The starting design is an antibody Fv against a bacterial DeoR family transcriptional regulator, and it meets the target with both chains. All structures and binding changes described here are a computational model's predictions, not observations. Residues are numbered sequentially along each chain, not by an antibody scheme.

Target: MRENRSCVGEAAATLLRGLMIDQAFISASSWSVRGISTPAEDKVTVKRAVASASRQKILVCDATKYGQVATWLALPLAEFNQIVTDDGLPESAIRALAKVDISLLMAKK

Starting design: VH: QVQLQQSGAELVRPGTSVKVSCKASGYSVKYSNMEWIKQRPGQGLEWIGVIYYYDGDANYNEKFRVKATLTADKSSSTAYMQLSSLTSDDSAVYFCARIQHAYWGQGTLVTVSA VL: DIVMTQAAPSVPVTPGESVSISCRSSKSVKYEYGSDRLFWFLQRPGQSPQVLIYRAKFRQSGVPDRFSGSGSGTAFTLRISRVEAEDVGVYYCMQSLQRPYTFGSGTRLEIK

Folding the sequences together gives this model.
């Protein structure tokens, strides 16, 4: 099981490293000013490969997941060109994100 | 569509102060910043610092921490840089920019002359 | 401060040929688990700097594909193929890994 999961993740990442992508929309279930994280180690490899191959990286994330940290840091927040979230961020989060120099779009739910 | 429009050239005397403006249009400044860069004639580029519209906080290159004061007015979408105690070394073109977003103002020539 | 070095102050080129411009940093400008935080700019006479390349290898929108960037860590190269007269100017590298952001001293491209 673990060996098969590792082989699939590496194969997908190898394929992605051969590509040039105009825009990537990358999701996150845990994110903060430090970056996006995941409990799934195999997702880290694929997310990093997509990011490395992409001209523009857009983080699409749920405001309720802000401030959550999972086991594996996948990408620093500074890798993203834009963050798209909903209008549920607390004021302290908005203040912190405003200093990261990333376009922040907060859509109404 | 995004435009950074800087104030005009300044001819000023040593020991005085000058204030350069940078008006942003084509985007919302509320959660954004403005950076400032110095270029002396025939010389390279120096990053001065950054001002944040949201809370008015600024971060400076230590070299310019006493020389420059950065402020911003989000209601007018305008950032300002004040240079104090001017000397001939302050004669330069000054740019406002959003470097990460590839937007640069046209530059403001400041000439300090007795 | 991270020191950015462009060893060549000028590079002559014949129109239609290719040229490479080098830039080195005093420490790695690669973000851990991320990209190299390196820009290339062209400043034409009397103009503001224009971004050509960001994150070492990605062309800015509207920049011709004859411009390309390569390198990682501490050593970077801007390549210009099929050089045209409009390419005349000074090319700067800049790191944006840490503040203060710092620029190379520039490399002037001159048409023979």
């Amino acid at each position: 099981m673990r060996e098969n999961r590792s082989c699939v993740g590496e194969a997908a990442a190898t394929l992605l490293r051969g590509l040039m992508i105009d825009q990537a929309f990358i999701s996150a279930s845990s994110w903060s000013v430090r970056g996006i994280s995941t409990p799934a180690e195999d997702k880290v490899t694929v997310k990093r490969a997509v990011a490395s191959a992409s001209r523009q990286k857009i983080l699409v994330c749920d405001a309720t997941k802000y401030g959550q940290v999972a086991t594996w840091l996948a990408l620093p927040l500074a890798e993203f060109n834009q963050i798209v979230t909903d209008d549920g961020l607390p004021e302290s989060a908005i203040r912190a994100l405003a200093k990261v120099d990333i376009s922040l779009l907060m859509a109404k739910k | 569509q995004v435009q950074l429009q800087q104030s005009g050239a300044e001819l000023v005397r040593p020991g005085t102060s000058v204030k350069v403006s940078c008006k942003a249009s084509g985007y919302s400044v509320k959660y954004s910043n403005m950076e400032w860069i110095k270029q002396r004639p025939g010389q390279g580029l120096e990053w001065i610092g950054v001002i944040y519209y949201y809370d008015g906080d600024a971060n400076y290159n230590e070299k310019f921490r006493v020389k420059a004061t950065l402020t911003a007015d989000k209601s007018s979408s305008t950032a300002y840089m004040q240079l104090s105690s001017l000397t001939s070394d302050d004669s330069a073109v000054y740019f406002c920019a959003r470097i990460q977003h590839a937007y640069w103002g046209q530059g403001t020539l400041v000439t300090v002359s007795a | 401060d991270i020191v950015m070095t462009q060893a060549a102050p000028s590079v002559p080129v014949t129109p239609g040929e290719s040229v490479s411009i080098s830039c080195r940093s005093s420490k790695s400008v690669k973000y851990e688990y991320g990209s190299d935080r390196l820009f290339w700019f062209l400043q034409r006479p009397g103009q503001s700097p224009q971004v050509l390349i960001y994150r070492a290898k990605f062309r800015q929108s509207g920049v011709p594909d004859r411009f390309s960037g390569s390198g990682s860590g501490t050593a970077f190269t801007l390549r210009i193929s099929r050089v045209e007269a409009e390419d005349v100017g000074v090319y700067y590298c800049m790191q944006s890994l840490q503040r203060p952001y710092t620029f190379g001293s520039g490399t002037r491209l001159e048409i023979k």

Heavy-chain Tyr31, Tyr52 and Tyr54 lie against the target helix running from Glu91 to Lys99. Heavy-chain Asp55 and Asp57 form salt bridges with target Lys99, while heavy-chain Asn33, Arg98 and Gln100 gather around target Asp101. Light-chain CDR-L1 reaches target Arg48, Pro76, Ala78 and Glu79, and CDR-L2 covers target Ser54 and Arg55.

The first variant, light-chain G34N with F58V, is predicted to bind more weakly than the starting design. Light-chain Phe58 rests against target Ser54 and Arg55, and valine is probably too short to do the same. Light-chain Asn34 finds no lasting partner, and its neighbor Ser35 loses its hydrogen bonds to target Glu79. Either change could be responsible.

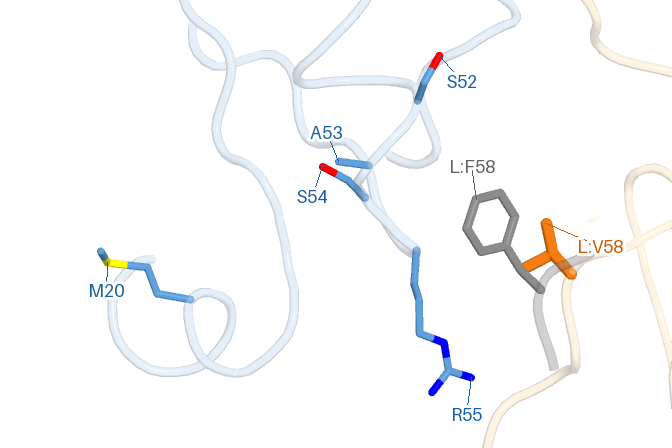
Light-chain F58V near target Ser54 and Arg55, with the old side chain gray, the new one orange and target residues blue. Dashes in these pictures mark polar contacts in a single prediction; the description keeps to bonds found in a majority of the models.

Heavy-chain R98Y with light-chain E32D leaves computed binding about the same. The tyrosine in CDR-H3 gives up the arginine's salt bridge to target Asp101, which suggests that this bridge is dispensable. Light-chain position 32 only grazes target Pro76 with either acid.

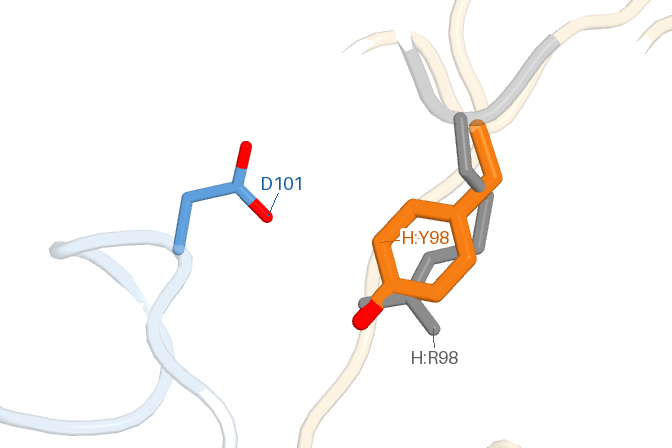
Heavy-chain R98Y beside target Asp101.

Pairing heavy-chain Y31F with light-chain Y33L also makes little predicted difference. Heavy-chain Phe31 loses touch with target Ala98 but keeps Ile94 and Met106, nonpolar partners that have little use for a hydroxyl. Light-chain Leu33 leaves target Arg48 for Leu73 and Pro76, apparently trading one patch for another.

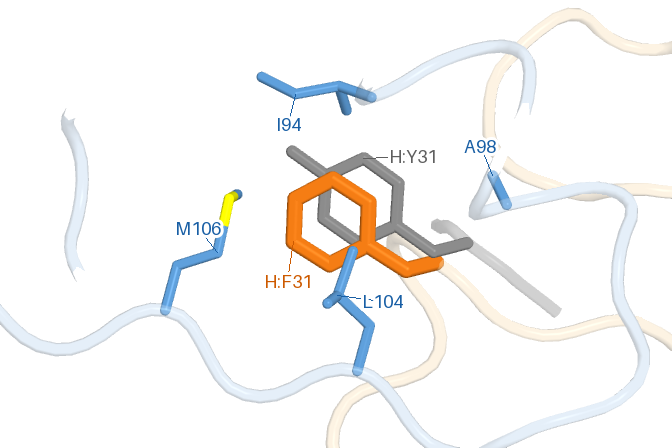
Heavy-chain Y31F among target Ile94, Ala98, Leu104 and Met106.

With heavy-chain N33R and H101E, computed binding again holds level. In CDR-H1, the arginine replaces a hydrogen bond to target Asp101 with a salt bridge, while heavy-chain position 101 stays at the fringe of the interface. Light-chain Arg99 and Tyr101 also reach target Asp101, and the contacts do not explain why these additions bring no gain.

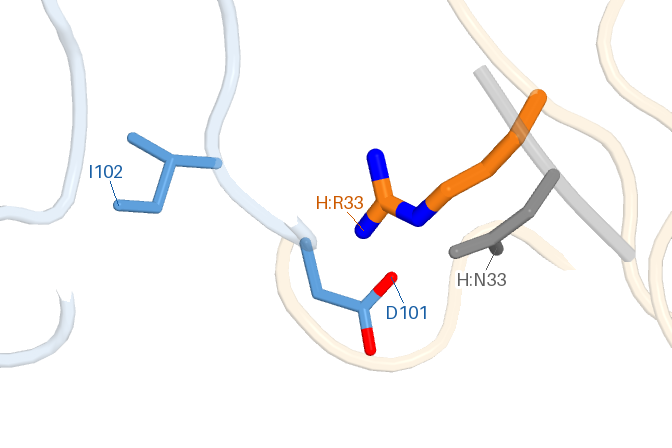
Heavy-chain N33R next to target Asp101 and Ile102.

Heavy-chain Y52L and Y54F, both in CDR-H2, are together expected to hurt. Leu52 still meets target Lys99 and adds Ala98, but Phe54 has no hydroxyl for the hydrogen bond to target Glu91 and loses contact with Arg95. Heavy-chain Asp55 also drops its salt bridge to target Lys99. These lost polar contacts may account for the decline.

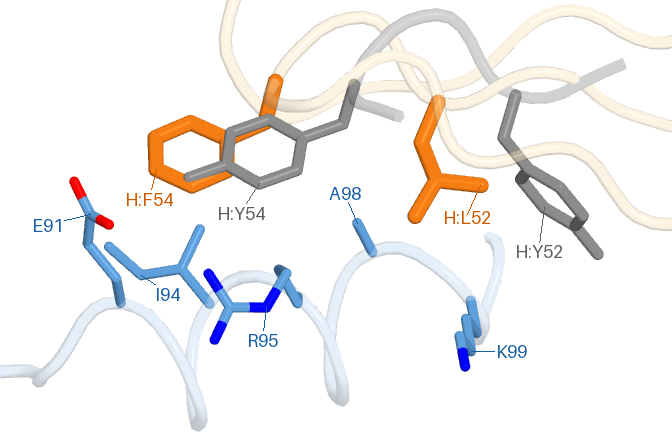
Heavy-chain Y52L and Y54F along target Glu91, Ile94, Arg95, Ala98 and Lys99.

Light-chain Y33L with R59E is predicted to bind about as well as the running best, still the starting design. The leucine again settles against target Leu73 and Pro76. In CDR-L2, the glutamate turns a like-charge encounter with target Arg55 into a salt bridge but loses a backbone hydrogen bond to it, so the effects may cancel.

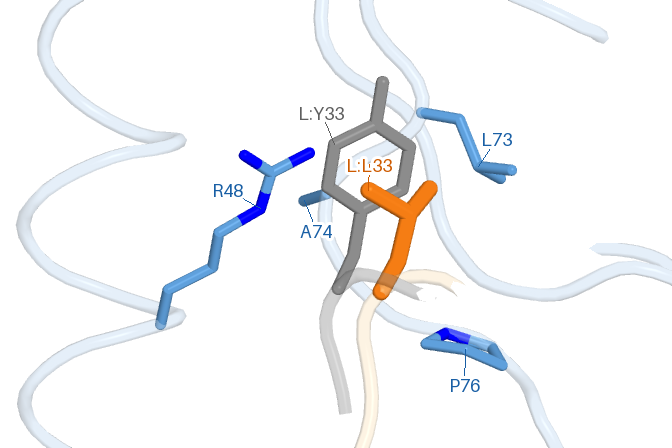
Light-chain Y33L amid target Arg48, Leu73, Ala74 and Pro76.

Combining heavy-chain N33R and Y54F produces no clear shift in computed binding. The arginine again pairs with target Asp101, and the phenylalanine moves to target Arg95, Ala98 and Lys99. Heavy-chain Tyr31 takes over the hydrogen bond to target Glu91 while leaving Met106. Losing the hydroxyl at heavy-chain position 54 thus seems tolerable in this combination.

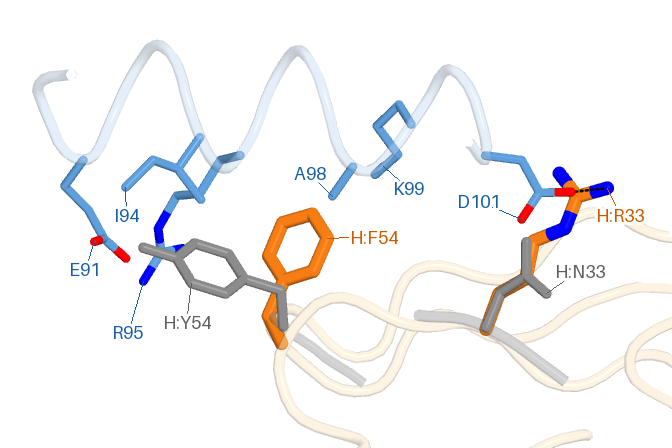
Heavy-chain N33R and Y54F with target Glu91, Arg95, Ala98, Lys99 and Asp101.

Computed binding goes down sharply with heavy-chain Y52R and Y54E. The model cannot place this variant reliably, so its contacts are unknown. Two rings that lie along the target helix are gone, and the new charges could put arginine near target Lys99 and glutamate near target Glu91, both repulsive pairings.

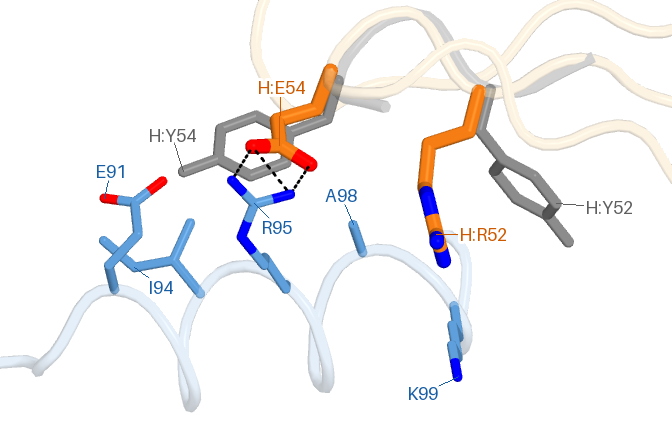
Heavy-chain Y52R and Y54E, with target Glu91, Ile94, Arg95, Ala98 and Lys99.

A variant carrying heavy-chain Y31D and light-chain Y31F is predicted to bind more weakly. The light-chain phenylalanine keeps the tyrosine's contacts with target Pro76 and Ala78. The heavy-chain aspartate only brushes target Ile94 and Ala98 and no longer reaches Met106, and heavy-chain Tyr54 loses Ile94 too. A short, charged side chain on this nonpolar patch is the likelier cause.

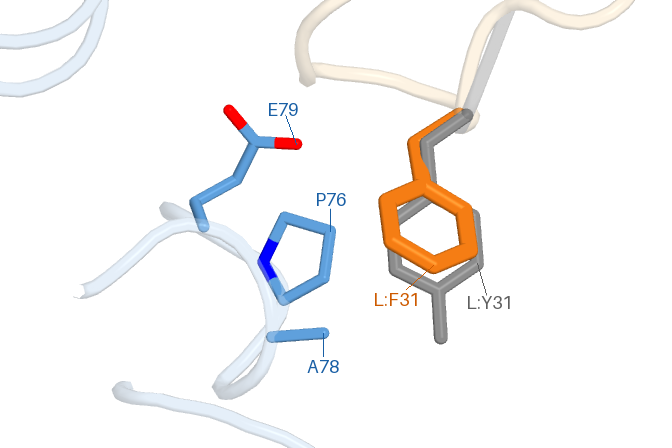
Light-chain Y31F beside target Pro76, Ala78 and Glu79.

Heavy-chain Y52E with light-chain E32A is expected to hurt badly, and no dependable bound structure emerges. Light-chain Glu32 hardly meets the target, so suspicion falls on the loss of heavy-chain Tyr52. Although glutamate could complement target Lys99, a ring along the lysine's hydrocarbon stem may be worth more than a third acid next to heavy-chain Asp55 and Asp57.

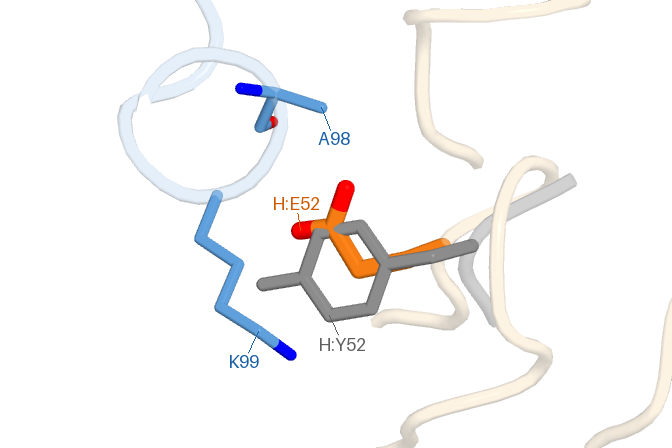
Heavy-chain Y52E, with target Ala98 and Lys99.

Heavy-chain D55E plus light-chain R37S has little effect on computed binding. The longer acid switches its salt bridge from target Lys99 to Arg95. The serine gives up the arginine's contact and backbone hydrogen bond with target Ala78, as well as its salt bridge to Glu79. Why that loss costs so little is unclear from the contacts.

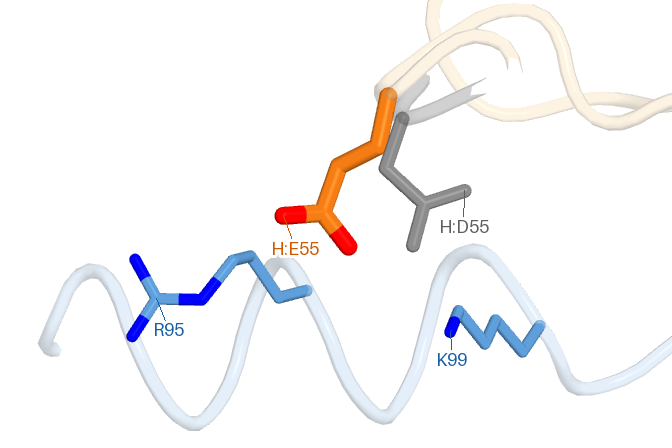
Heavy-chain D55E with target Arg95 and Lys99.

The variant with heavy-chain Q100R and light-chain F58W is predicted to bind more tightly, and it becomes the running best. Where the CDR-H3 glutamine merely leans on target Asp101, arginine hydrogen-bonds to the backbone of target Ala78, Phe80 and Asp101, a role suited to its long reach and multiple donors. The larger tryptophan ring keeps target Ser54 and Arg55 and extends to Met20 and Ala53. Either change or both could supply the gain, and both are carried forward.

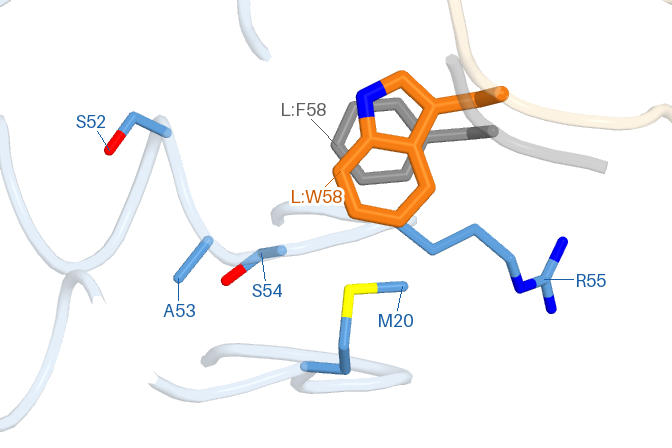
Light-chain F58W against target Met20, Ala53, Ser54 and Arg55.

Against this new running best, light-chain Y33G with W58F lowers computed binding. The phenylalanine touches the same target residues as the tryptophan, whereas glycine gives up the tyrosine's contact with target Arg48 and only skims the surface. Since leucine is tolerated at light-chain position 33, the likely problem is lost bulk, perhaps with added loop flexibility.

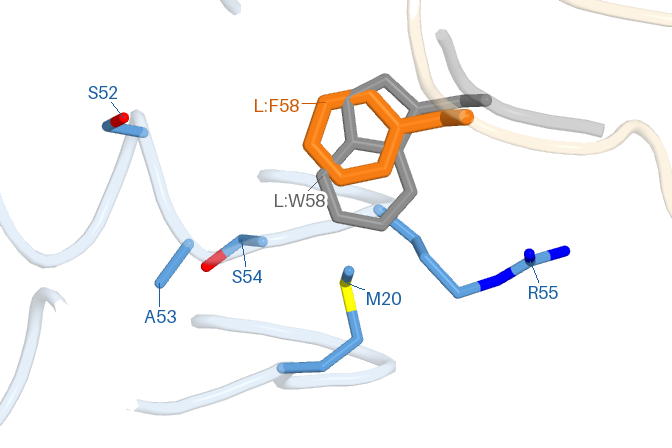
Light-chain W58F facing target Met20, Ala53, Ser54 and Arg55.

Heavy-chain Y54D with light-chain Y33N is predicted to bind far more weakly, and the model settles on no trustworthy arrangement. The changes remove one ring from the target helix and another from target Arg48. Aspartate might also repel target Glu91, echoing the earlier glutamate at this position, though neither acid is tested alone.

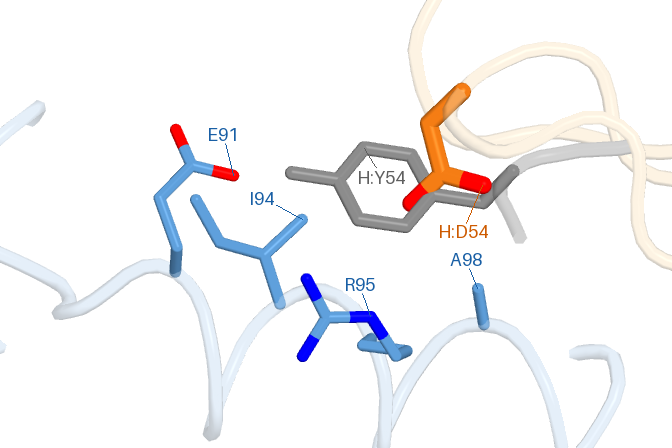
Heavy-chain Y54D, with target Glu91, Ile94, Arg95 and Ala98.

Computed binding goes up with heavy-chain N33Q and light-chain R55S, and both join the running best. The longer glutamine keeps the hydrogen bond to target Asp101 and also nestles against it. The serine gives up hydrogen bonds to the backbone of target Ser54 and Arg55, but removes a positive charge near target Lys57. Light-chain Lys57 gains a hydrogen bond to the backbone of target Ser52, and light-chain Tyr54 regains one to target Gln56. Closer fit and reduced repulsion are both plausible explanations.

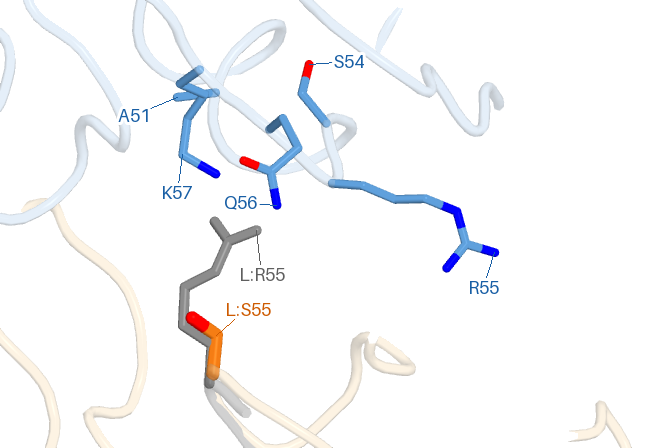
Light-chain R55S near target Ser54, Arg55, Gln56 and Lys57.

Adding heavy-chain Y54F and light-chain S35N is expected to hurt. The asparagine preserves the serine's hydrogen bonds to target Glu79, though light-chain Tyr31 loses target Ala78. The phenylalanine leaves target Glu91 and Ile94, and heavy-chain Tyr31 again turns from target Met106 to Glu91. A similar rearrangement comes with no net cost alongside heavy-chain N33R, so the contacts do not settle the cause.

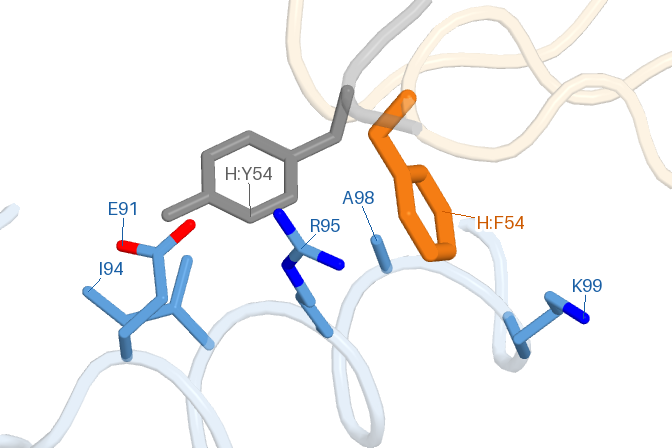
Heavy-chain Y54F along target Glu91, Ile94, Arg95, Ala98 and Lys99.

Heavy-chain H101E with light-chain W58F leaves computed binding roughly unchanged. The histidine, which now hydrogen-bonds to target Asp101, gives way to a like charge, with surprisingly little net effect. The phenylalanine loses target Ala53 but keeps Met20, Ser54 and Arg55. Either ring seems adequate here, hinting that heavy-chain Q100R matters more in the earlier paired gain.

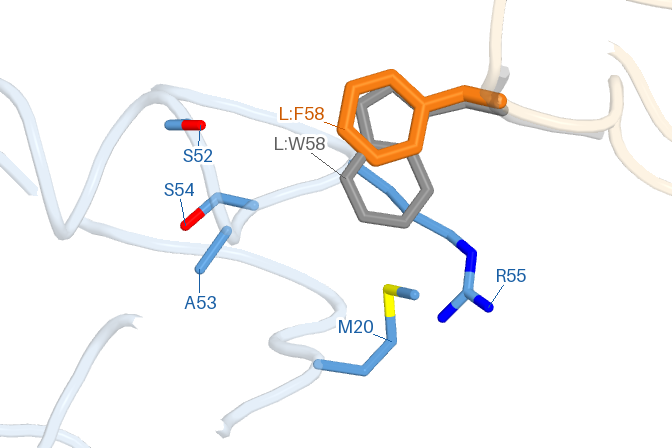
Light-chain W58F beside target Met20, Ala53, Ser54 and Arg55.

Light-chain Y31L with Y54F is predicted to bind more tightly, and both changes are kept. The CDR-L1 leucine retains target Pro76 and lets go of Ala78. At framework position 54, phenylalanine loses hydrogen bonds to target Gln56 and the Arg55 backbone and lies against Arg55 instead, while light-chain Ser61 gains a hydrogen bond to that arginine. A better fit around target Arg55 may explain the gain, but the changes are not separated.

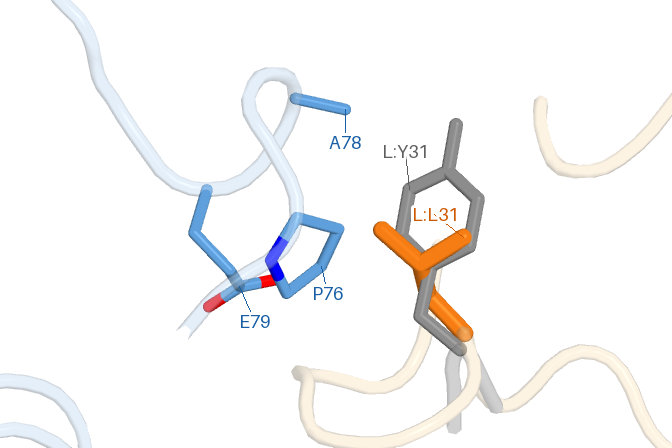
Light-chain Y31L next to target Pro76, Ala78 and Glu79.

This variant is the best overall and is predicted to bind far more tightly than the starting design, with a confidently modelled interface. It carries heavy-chain N33Q and Q100R and light-chain Y31L, Y54F, R55S and F58W.

Final design: VH: QVQLQQSGAELVRPGTSVKVSCKASGYSVKYSQMEWIKQRPGQGLEWIGVIYYYDGDANYNEKFRVKATLTADKSSSTAYMQLSSLTSDDSAVYFCARIRHAYWGQGTLVTVSA VL: DIVMTQAAPSVPVTPGESVSISCRSSKSVKLEYGSDRLFWFLQRPGQSPQVLIFSAKWRQSGVPDRFSGSGSGTAFTLRISRVEAEDVGVYYCMQSLQRPYTFGSGTRLEIK

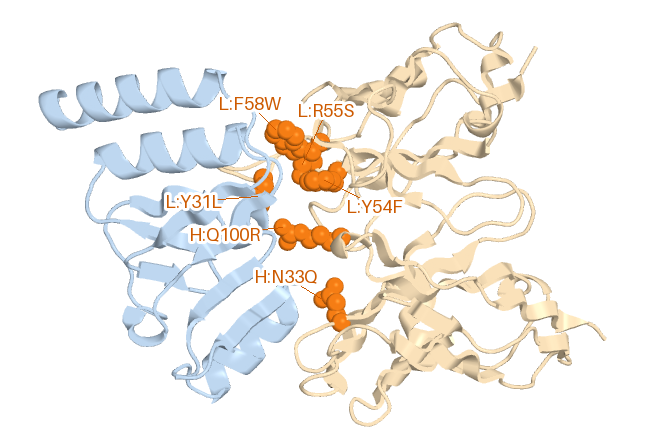
The final complex, with the target pale blue, the binder pale orange and side chains that differ from the start as orange spheres.

On the target helix, the predictions favor aromatic side chains at heavy-chain positions 31, 52 and 54. Tyrosine or phenylalanine suits position 31, over target Ile94 and Met106, and tyrosine is the safest choice at the other two, with acids at heavy-chain 55 and 57 facing the helix's basic residues. Around target Asp101 and the backbone of Ala78 and Phe80, they favor long hydrogen-bond donors: glutamine at heavy-chain 33 and arginine at 100.

On the light chain, the predictions favor leucine at 31 against target Pro76, a bulky tyrosine or leucine at 33, and serine at 35 for target Glu79. Around target Arg55, they favor phenylalanine at light-chain 54, a small neutral residue at 55 and an aromatic ring at 58. Because the changes come in pairs, each preference is an inference. Avoid charged replacements for the three heavy-chain tyrosines and small side chains at light-chain 33 or 58, and do not count on extra salt bridges alone to raise predicted binding.